Scientist: The target is the PLD phosphodiesterase domain-containing protein from Omnitrophica bacterium.
Target sequence: MALTKNRLPVGDWLTGAIKPNQVNVGTTPTPLPTTALNHRRSIIVYNNGSNTVYLGDANVTVGNGLPMPPGGSYSFKLDVGVVLYGVVASGTEDVRILEGS
Starting binder, a minibinder: GEEDEEFELAKEIYKAARKILEKFGDKLYSVMMDMAKNPNALKLMVDFFADMFHDSDREKIEKALEGIKSKEDVVAFFALLLELAAEQ

Co-folded model of the target and the binder:
């Protein structure tokens, strides 16, 4: 038995459309993720850490960022040219990422 | 027969799903398993995957994500995605 003839490229499409990642966010603005998915249109971020991560651009601070508490998550419609950053007050926090194109 | 063809196709789909997950590694398993336990994160994950497919597929995607409790459930979810993609 063989796959149908129209199924051949589907696996390549799906693997190219999704990219998981993990970033340890520190006290300086840390890109989420370090290397973005080509042609990315959306991103989910999830705080798998124990303290709040603050989200923003390259100038984000704990005073101006969007707070993402432990267990918190956000979805953004971000093209690949828009880099999301996180920052924490002290130490590092484990942020999990799922990008879609 | 048809039953043999369906069984072999299912095996090929699961094999392909495992290959995809090998490329993503353990990060994808842990992200999806942790997010599936959190109601707000689960909703975001449902929207993320469902937006890649036809509106009529949303319920299947949602139920499969709600049921994720193990790595094998993640494999089954990606097998579902491959099946849905092939039907488009």
């Amino acid at each position: 038995m063989a796959l149908t003839k129209n199924r051949l490229p589907v696996g390549d499409w799906l693997t190219g459309a999704i990219k998981p990642n993990q970033v340890n966010v520190g006290t300086t603005p840390t890109p989420l993720p370090t290397t973005a998915l080509n042609h990315r249109r959306s991103i989910i971020v999830y705080n798998n850490g124990s303290n709040t991560v603050y989200l923003g651009d390259a100038n984000v601070t704990v005073g101006n960022g969007l707070p993402m508490p432990p267990g918190g998550s956000y979805s953004f419609k971000l093209d690949v040219g828009v880099v999301l950053y996180g920052v924490v007050a002290s130490g590092t926090e484990d942020v999990r990422i799922l990008e879609g194109s | 027969g048809e039953e043999d063809e369906e069984f072999e196709l299912a095996k090929e789909i699961y094999k392909a799903a495992r290959k995809i997950l090998e490329k993503f590694g353990d990060k994808l398993y842990s992200v999806m398993m942790d997010m599936a336990k959190n109601p707000n994160a689960l909703k975001l994950m449902v929207d993320f995957f469902a937006d890649m497919f036809h509106d009529s597929d949303r319920e299947k995607i949602e139920k499969a994500l709600e049921g994720i409790k193990s790595k094998e459930d993640v494999v089954a979810f990606f097998a579902l995605l491959l099946e849905l993609a092939a039907e488009q």

Colleague: Nothing here has been measured in a lab. The structures are computed, and each swap's effect is called from how a structure prediction model scores the interface.

Scientist: Start with p.Phe49Ile, in helix 3 of the binder. Is binding stronger or weaker?

Colleague: Weaker, by prediction, so the starting design stays the incumbent. Phe49 lies against the target's Ile18 and Leu98, both nonpolar. The model finds no pose it trusts for the isoleucine variant, so there are no new contacts to read. Isoleucine is also nonpolar but smaller and not aromatic, so lost bulk is a plausible reason.

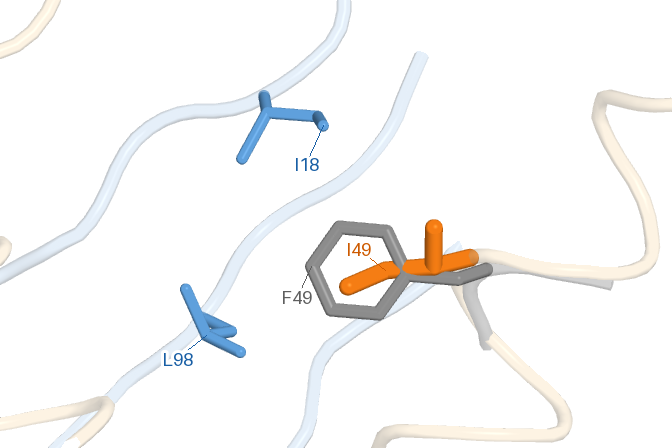
Close-up of p.Phe49Ile near the target's Ile18 and Leu98, with the old side chain in gray, the new one in orange and the target's residues in blue. Each close-up shows one of several predicted models, with close polar atoms joined by dashes; the text follows the consensus of the predictions, so the two can differ.

Scientist: Next, two swaps together: p.Lys23Glu in helix 1 and p.Ala41Leu in helix 3. Is complex formation favoured or disfavoured?

Colleague: Strongly disfavoured, the model predicts, and the incumbent is unchanged. Before the swaps, Lys23 only grazes the target's Thr15, while Ala41 sits against the target's Tyr46. Afterwards neither position has a reliable pose. Leucine may be too large for a spot that holds alanine, but the lysine's charge is reversed at the same time, so this variant can't say which swap does the harm.

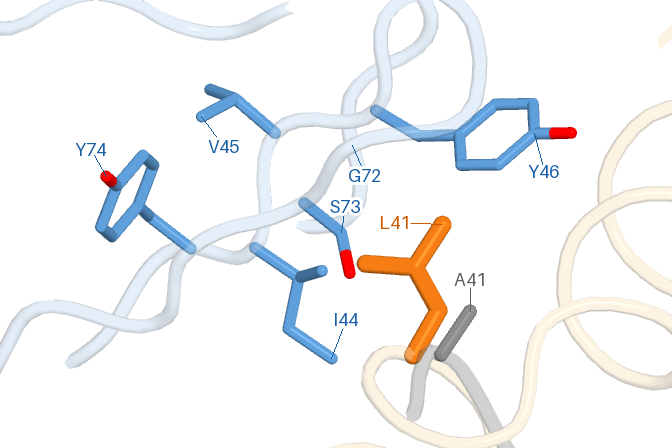
Close-up of p.Ala41Leu, the variant laid onto the earlier design's pose, with the target's Tyr46, Ser73 and Tyr74 among the residues drawn.

Scientist: Now p.Lys19Arg in helix 1 with p.Phe48Met in helix 3. Does this pair enhance binding?

Colleague: Yes, and by a large margin in the prediction. This variant becomes the incumbent, carrying both swaps. Residue 19 has no steady contact with the target as lysine or as arginine. Phe48 touches the target's Ile18, Ile44, Leu98, Glu99 and Gly100; Met48 gives up Ile18 but adds Ser42 and Ile43. Around it, Leu28 picks up Ile18, Val31 picks up Pro20 and Met35 picks up Ile97. Methionine's flexible, nonpolar chain may suit this strand surface better than a rigid ring, though the swaps are never tested apart.

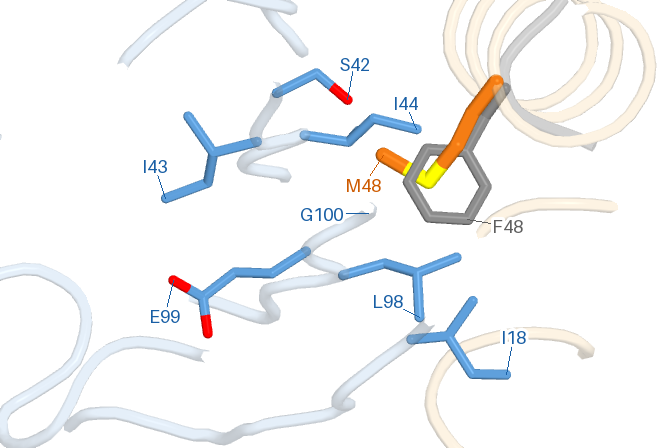
Close-up of p.Phe48Met beside the target's Ile18, Ser42, Ile43, Ile44, Leu98, Glu99 and Gly100.

Scientist: Back to position 41, this time alone: p.Ala41Glu. Stronger or weaker?

Colleague: Weaker, and far weaker as modelled; the incumbent holds. Ala41 again starts out against the target's Tyr46, and the glutamate variant has no dependable pose. The likely problem is a longer, charged side chain where a small nonpolar one had been resting on an aromatic residue. Here nothing else changes, so the loss belongs to this swap.

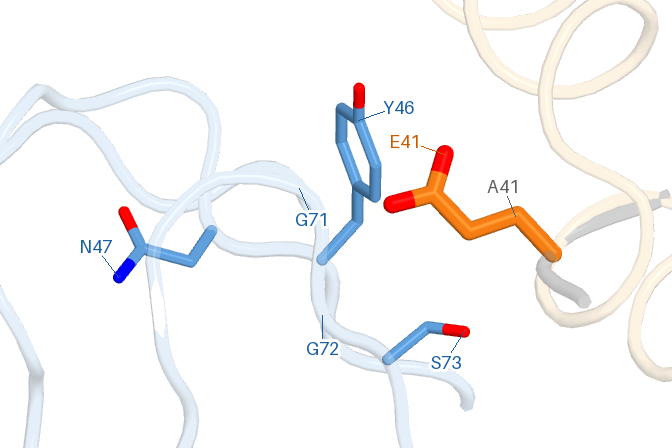
Close-up of p.Ala41Glu, the variant laid onto the earlier design's pose, near the target's Tyr46, Asn47 and Ser73.

Scientist: What about p.Phe24Lys in helix 1 with p.Ala41Gly? Is the complex favoured or disfavoured?

Colleague: Disfavoured, according to the prediction, so neither swap is kept. Phe24 packs against the target's Thr15 and Pro20. Lys24 keeps both and adds hydrogen bonds from its side chain to the backbone of Thr15 and Ile18. Gly41, however, loses Tyr46 and just brushes Ser73. Nearby, the binder's Asp34 gains contacts with Tyr46 and Asn48, while Lys27 loses its hydrogen bond to Asn21. Glycine has no side chain to fill the space, which may matter, but the two swaps can't be separated.

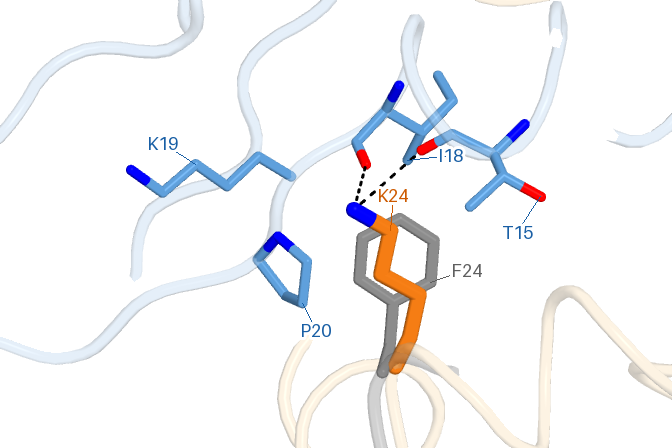
Close-up of p.Phe24Lys by the target's Thr15, Ile18, Lys19 and Pro20.

Scientist: In helix 5, p.Leu81Phe. Does it enhance binding?

Colleague: No, it is predicted to reduce binding greatly, and the incumbent stays. Leu81 packs on the target's Leu14. Phe81 keeps that contact and reaches Trp13 as well, and the binder's Phe24 also gains Leu14. Against that, Ile20 loses Thr15, and the backbone hydrogen bond from the binder's Ala86 to the target's Arg7 disappears. The larger ring may be crowding its neighbours; added contact at the swapped residue is clearly no guarantee of a better score.

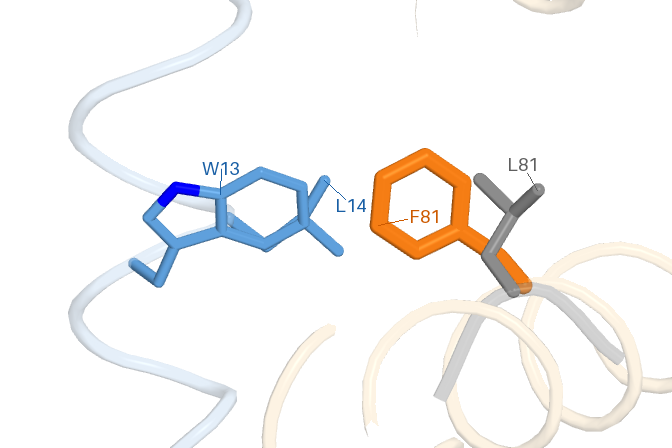
Close-up of p.Leu81Phe near the target's Trp13 and Leu14.

Scientist: Position 24 again, alone: p.Phe24Trp. Stronger or weaker binding?

Colleague: Much weaker, the model expects, so Phe24 remains. Trp24 still packs on the target's Pro20 but trades Thr15 for Ile18. Elsewhere the binder's Lys23 loses its salt bridge with the target's Asp12 and Met35 lets go of Ile97, while Ala85 gains a backbone hydrogen bond to Arg7. Both residues are aromatic, so size is the likelier issue.

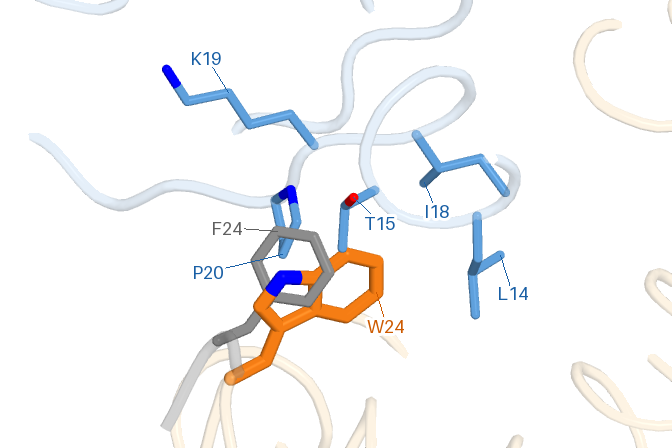
Close-up of p.Phe24Trp, with the target's Leu14, Thr15, Ile18, Lys19 and Pro20.

Scientist: Two swaps in helix 2: p.Lys27Tyr and p.Met35Leu. Do they favour the complex?

Colleague: They strongly disfavour it in the prediction, and the incumbent is untouched. Lys27 packs on the target's Pro20 and Asn21 and hydrogen-bonds to Asn21. Met35 covers a wide patch: Ile44, Tyr46, Arg96, Ile97 and Leu98. Neither replacement has a confident placement. Leucine is shorter than methionine and might cover less of that patch, but the lysine's charge goes too, so the blame is shared.

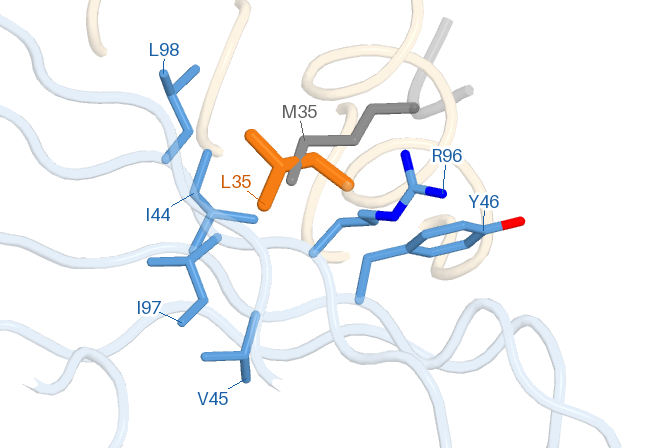
Close-up of p.Met35Leu, the variant laid onto the earlier design's pose, by the target's Ile44, Tyr46, Arg96, Ile97 and Leu98.

Scientist: Helix 5 once more, p.Leu82Phe with p.Glu87Arg. Does the pair enhance binding?

Colleague: No, binding is predicted to drop, and both swaps are left out. Leu82 packs on the target's Val10; Phe82 moves to Gly11 and Leu14 instead. Residue 87 has no steady partner on the target before or after. The Lys23 salt bridge with Asp12 goes, as does Leu28's contact with Ile18. The bulkier ring is a reasonable suspect, but the charge reversal at 87 can't be excluded.

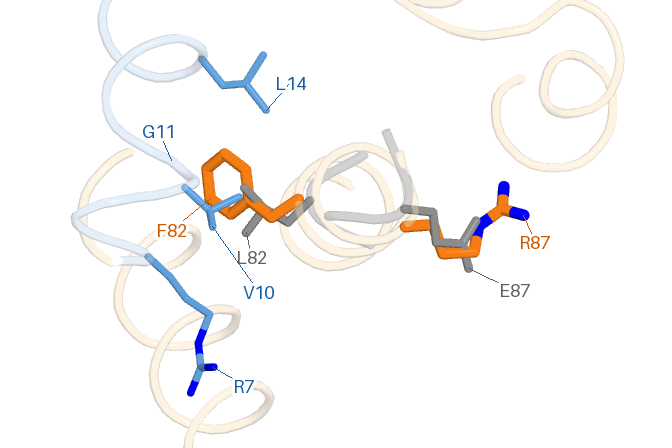
Close-up of p.Leu82Phe and p.Glu87Arg near the target's Arg7, Val10, Gly11 and Leu14.

Scientist: In helix 2, p.Val31Thr. Stronger or weaker than the incumbent?

Colleague: Weaker, by prediction, so Val31 stays for now. Valine packs on the target's Pro20 and Arg96. Threonine gains a hydrogen bond to Arg96 but loses Pro20. Meanwhile Lys27 loses both Pro20 and its hydrogen bond to Asn21, and Lys23 loses its salt bridge with Asp12. One new polar contact may not repay those losses.

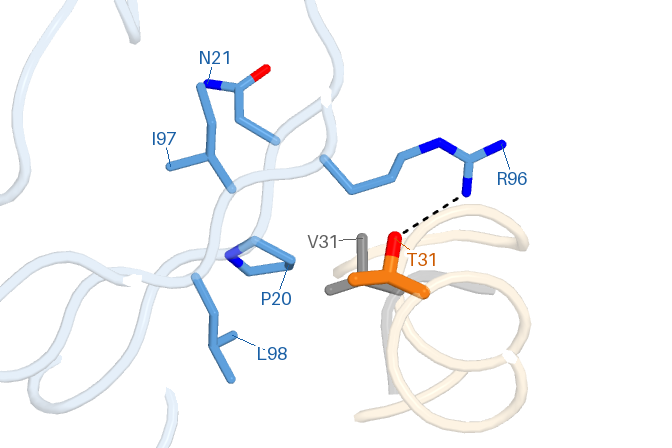
Close-up of p.Val31Thr beside the target's Pro20, Asn21, Arg96, Ile97 and Leu98.

Scientist: Now p.Glu5Leu in helix 1 together with p.Phe53Tyr in a loop. Is the complex favoured?

Colleague: It is disfavoured in the model, and neither swap is adopted. Leu5 makes only slight contact with the target's Leu3, where Glu5 had no steady contact. Residue 53 packs on Trp13 as phenylalanine and as tyrosine. What goes missing is elsewhere: the Lys23 salt bridge with Asp12, Leu28 on Ile18, and Ala86's backbone hydrogen bond to Arg7. The contacts don't show which swap causes this.

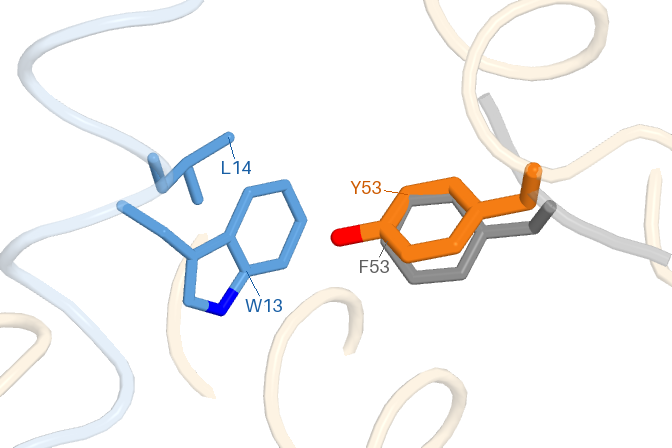
Close-up of p.Phe53Tyr near the target's Trp13 and Leu14.

Scientist: The same loop position alone, p.Phe53His. Does it enhance binding?

Colleague: No, predicted binding is about level, and the incumbent is kept. His53 still packs on the target's Trp13, which fits one aromatic ring standing in for another. Small trades happen around it: Met45 gains Ile44 and Leu82 gains Trp13, while the Lys23 salt bridge with Asp12 and Leu28's contact with Ile18 are lost.

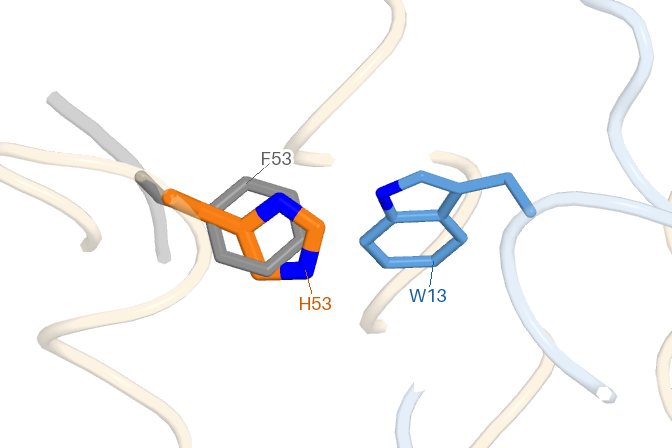
Close-up of p.Phe53His by the target's Trp13.

Scientist: At the end of helix 5, p.Ala86Leu. Stronger or weaker?

Colleague: Neither; the two are predicted to be about equal, so alanine stays. Ala86 offers the target's Arg7 a backbone hydrogen bond. Leu86 loses it but packs on Leu3, Arg7 and Val10. The Lys23 salt bridge with Asp12 also goes. Extra nonpolar contact and lost polar contact may roughly cancel.

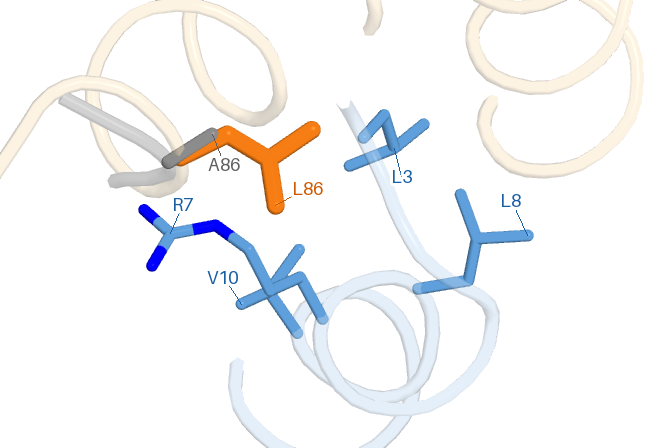
Close-up of p.Ala86Leu, with the target's Leu3, Arg7, Leu8 and Val10.

Scientist: In helix 2, p.Leu28Ala. Does it favour or disfavour the complex?

Colleague: It favours it in the prediction, and the variant becomes the incumbent. Leu28 packs on the target's Ile18 and Pro20, and Ala28 keeps only Pro20. Ser30 gains a backbone hydrogen bond to Arg96. Lys27 exchanges Pro20 and its Asn21 hydrogen bond for Gln22, and the Lys23 salt bridge with Asp12 is lost. On paper that is more lost than gained, so the contacts don't really explain the improvement. A small side chain is evidently tolerated here.

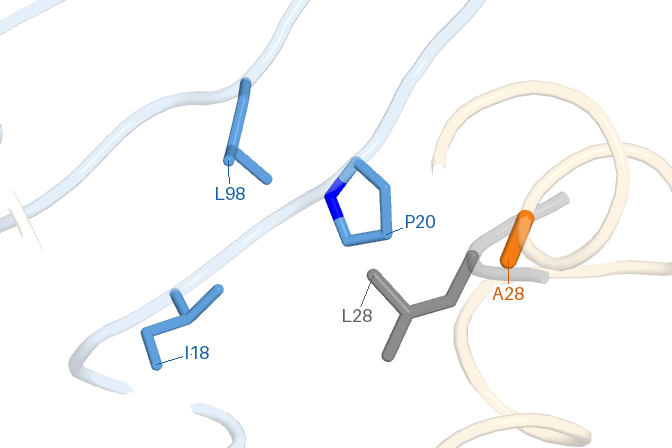
Close-up of p.Leu28Ala near the target's Ile18, Pro20 and Leu98.

Scientist: On that background, p.Ala16Glu in helix 1 with p.Val31Thr again. Does this pair enhance binding?

Colleague: Yes, a plain gain is predicted, and both swaps carry forward in the new incumbent. Glu16 now packs on the target's Gly11, where Ala16 had no steady contact. Thr31 keeps Pro20 and Arg96 this time, and its side chain hydrogen-bonds to Arg96 and to the backbone of Asn21. Some contacts at the edge go, including Leu9 on Thr4 and Glu83 on Leu3. Keeping the packing while adding polar contacts may be why threonine does better here than before, but Ala28 and Glu16 are both new beside it, so the credit can't be assigned.

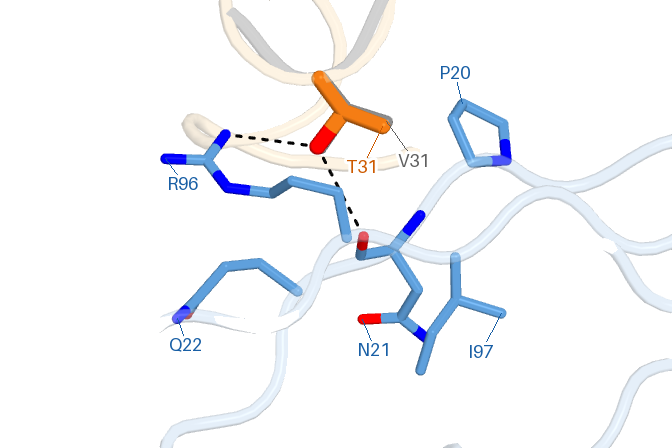
Close-up of p.Val31Thr beside the target's Pro20, Asn21, Gln22, Arg96 and Ile97.

Scientist: Still in helix 2, p.Asp34Asn. Stronger or weaker?

Colleague: About equal, as computed, so Asp34 stays. The aspartate has a hydrogen bond to the target's Asn48, packs on it, and forms a salt bridge with Arg96. Asparagine keeps only the packing; being uncharged, it can't make the salt bridge. The contacts don't explain why that loss costs so little.

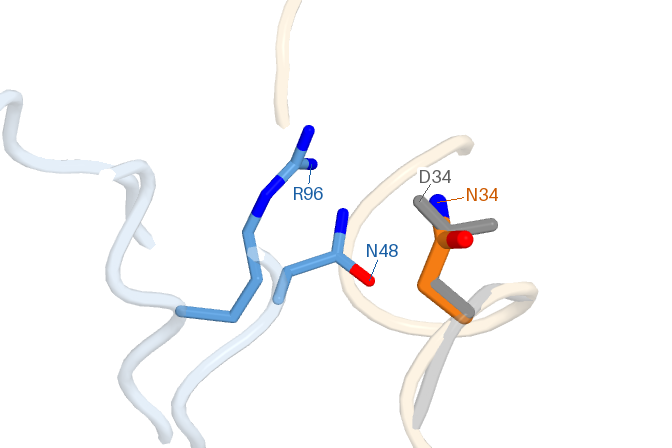
Close-up of p.Asp34Asn near the target's Asn48 and Arg96.

Scientist: Then p.Lys15Glu in helix 1 with p.Ala86Leu. Is complex formation affected?

Colleague: Barely, if at all, in the prediction; the incumbent is retained. Residue 15 has no steady contact with the target in either form. Leu86 packs on Val10, where Ala86 only skims Leu3, Thr4 and Val10. Met32 gains Pro20 and Ile13 loses Leu3. As with leucine at 86 on its own, more contact at this edge brings no clear benefit.

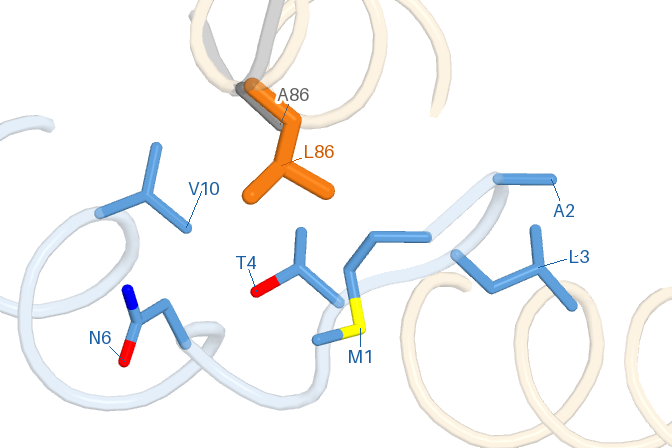
Close-up of p.Ala86Leu by the target's Met1, Leu3, Thr4, Asn6 and Val10.

Scientist: Next, p.Met35Lys in helix 2 with p.Ala85Ser in helix 5. Does the pair enhance binding?

Colleague: No, it is predicted to reduce it severely, and the incumbent stands. Met35 packs on the target's Ile44, Tyr46, Arg96 and Leu98, and Ala85 on Val10 and Trp13. In the variant the binder takes up a different pose: Lys35 hardly meets Gly71, and Ser85 hardly meets Ala17. A positive charge among nonpolar residues and close to Arg96 is a likely culprit, though the serine comes with it.

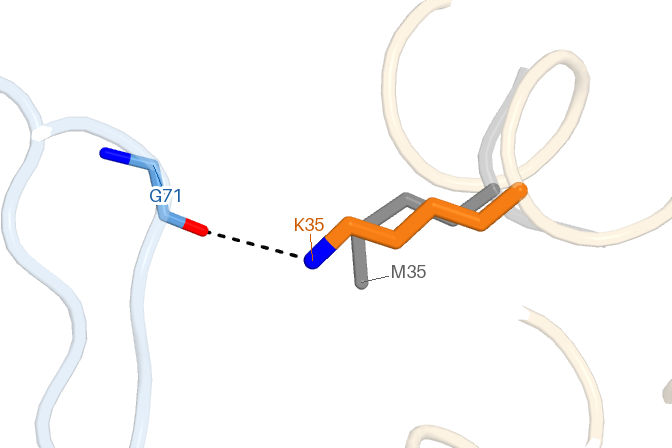
Close-up of p.Met35Lys, the old binder laid onto the new pose, near the target's Gly71.

Scientist: And p.Lys23Glu in helix 1 with p.Asn40Gln in helix 3: stronger or weaker?

Colleague: Neither, by prediction, so the incumbent keeps Lys23 and Asn40. Residue 23 has no steady contact as lysine or glutamate here. Asn40 lightly touches the target's Gly71 and Ser73, and Gln40 only Ser73. Leu9 and Glu12 both gain Arg7, Phe24 gains Ile18, and Ile13 loses Leu3. Swaps at such lightly used positions may simply have little to disturb.

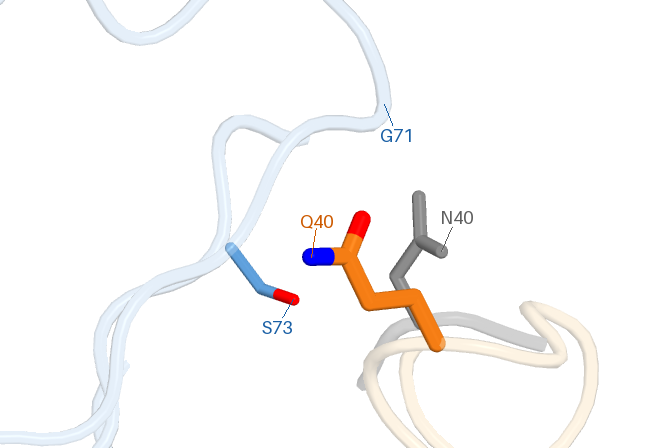
Close-up of p.Asn40Gln beside the target's Gly71 and Ser73.

Scientist: With every variant now covered, which design is best overall?

Colleague: The one with p.Ala16Glu, p.Lys19Arg, p.Leu28Ala, p.Val31Thr and p.Phe48Met. It is predicted to be far better than the starting design, with a confident interface.
Final binder: GEEDEEFELAKEIYKEARRILEKFGDKAYSTMMDMAKNPNALKLMVDMFADMFHDSDREKIEKALEGIKSKEDVVAFFALLLELAAEQ

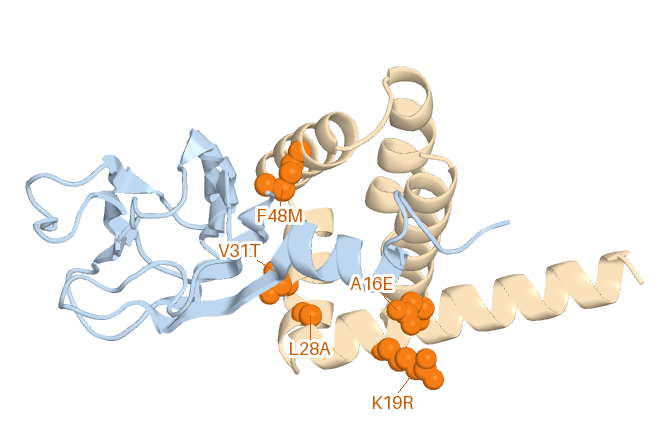
The whole final complex, target in pale blue and binder in pale orange, with the side chains that differ from the start as orange spheres.

Scientist: So what does this target want from a binder?

Colleague: The predictions favor a broad nonpolar face with a few polar contacts at its rim. In helix 3, Leu44, Met48, Phe49 and Met52 cover the target's strands around Ile18, Ile44 and Leu98. Phenylalanine does better than isoleucine at 49, and methionine at 48 is part of the largest gain. Ala41, against Tyr46, should stay small and nonpolar: glutamate fails there alone, and leucine and glycine both sit in losing pairs.

In helix 2, Met35 looks important, since both pairs that replace it lose heavily, though neither isolates it. Alanine is enough at 28. Threonine at 31 can reach Arg96 and Asn21, but it loses in one background and wins, with Glu16, in another, so it depends on its surroundings.

Helices 1 and 5 grip the target's own helix, around Val10, Trp13 and Leu14. There the predictions favor Phe24 over tryptophan and Leu81 over phenylalanine; Leu82 probably follows suit. Residue 53 wants an aromatic ring against Trp13, and histidine serves about as well as phenylalanine.

What to avoid is extra bulk where the fit is already close, and charge in the nonpolar centre. Contact counts alone mislead: Phe81 touches more and scores far worse, while Ala28 touches less and scores better. Whether any of these designs really binds remains unknown.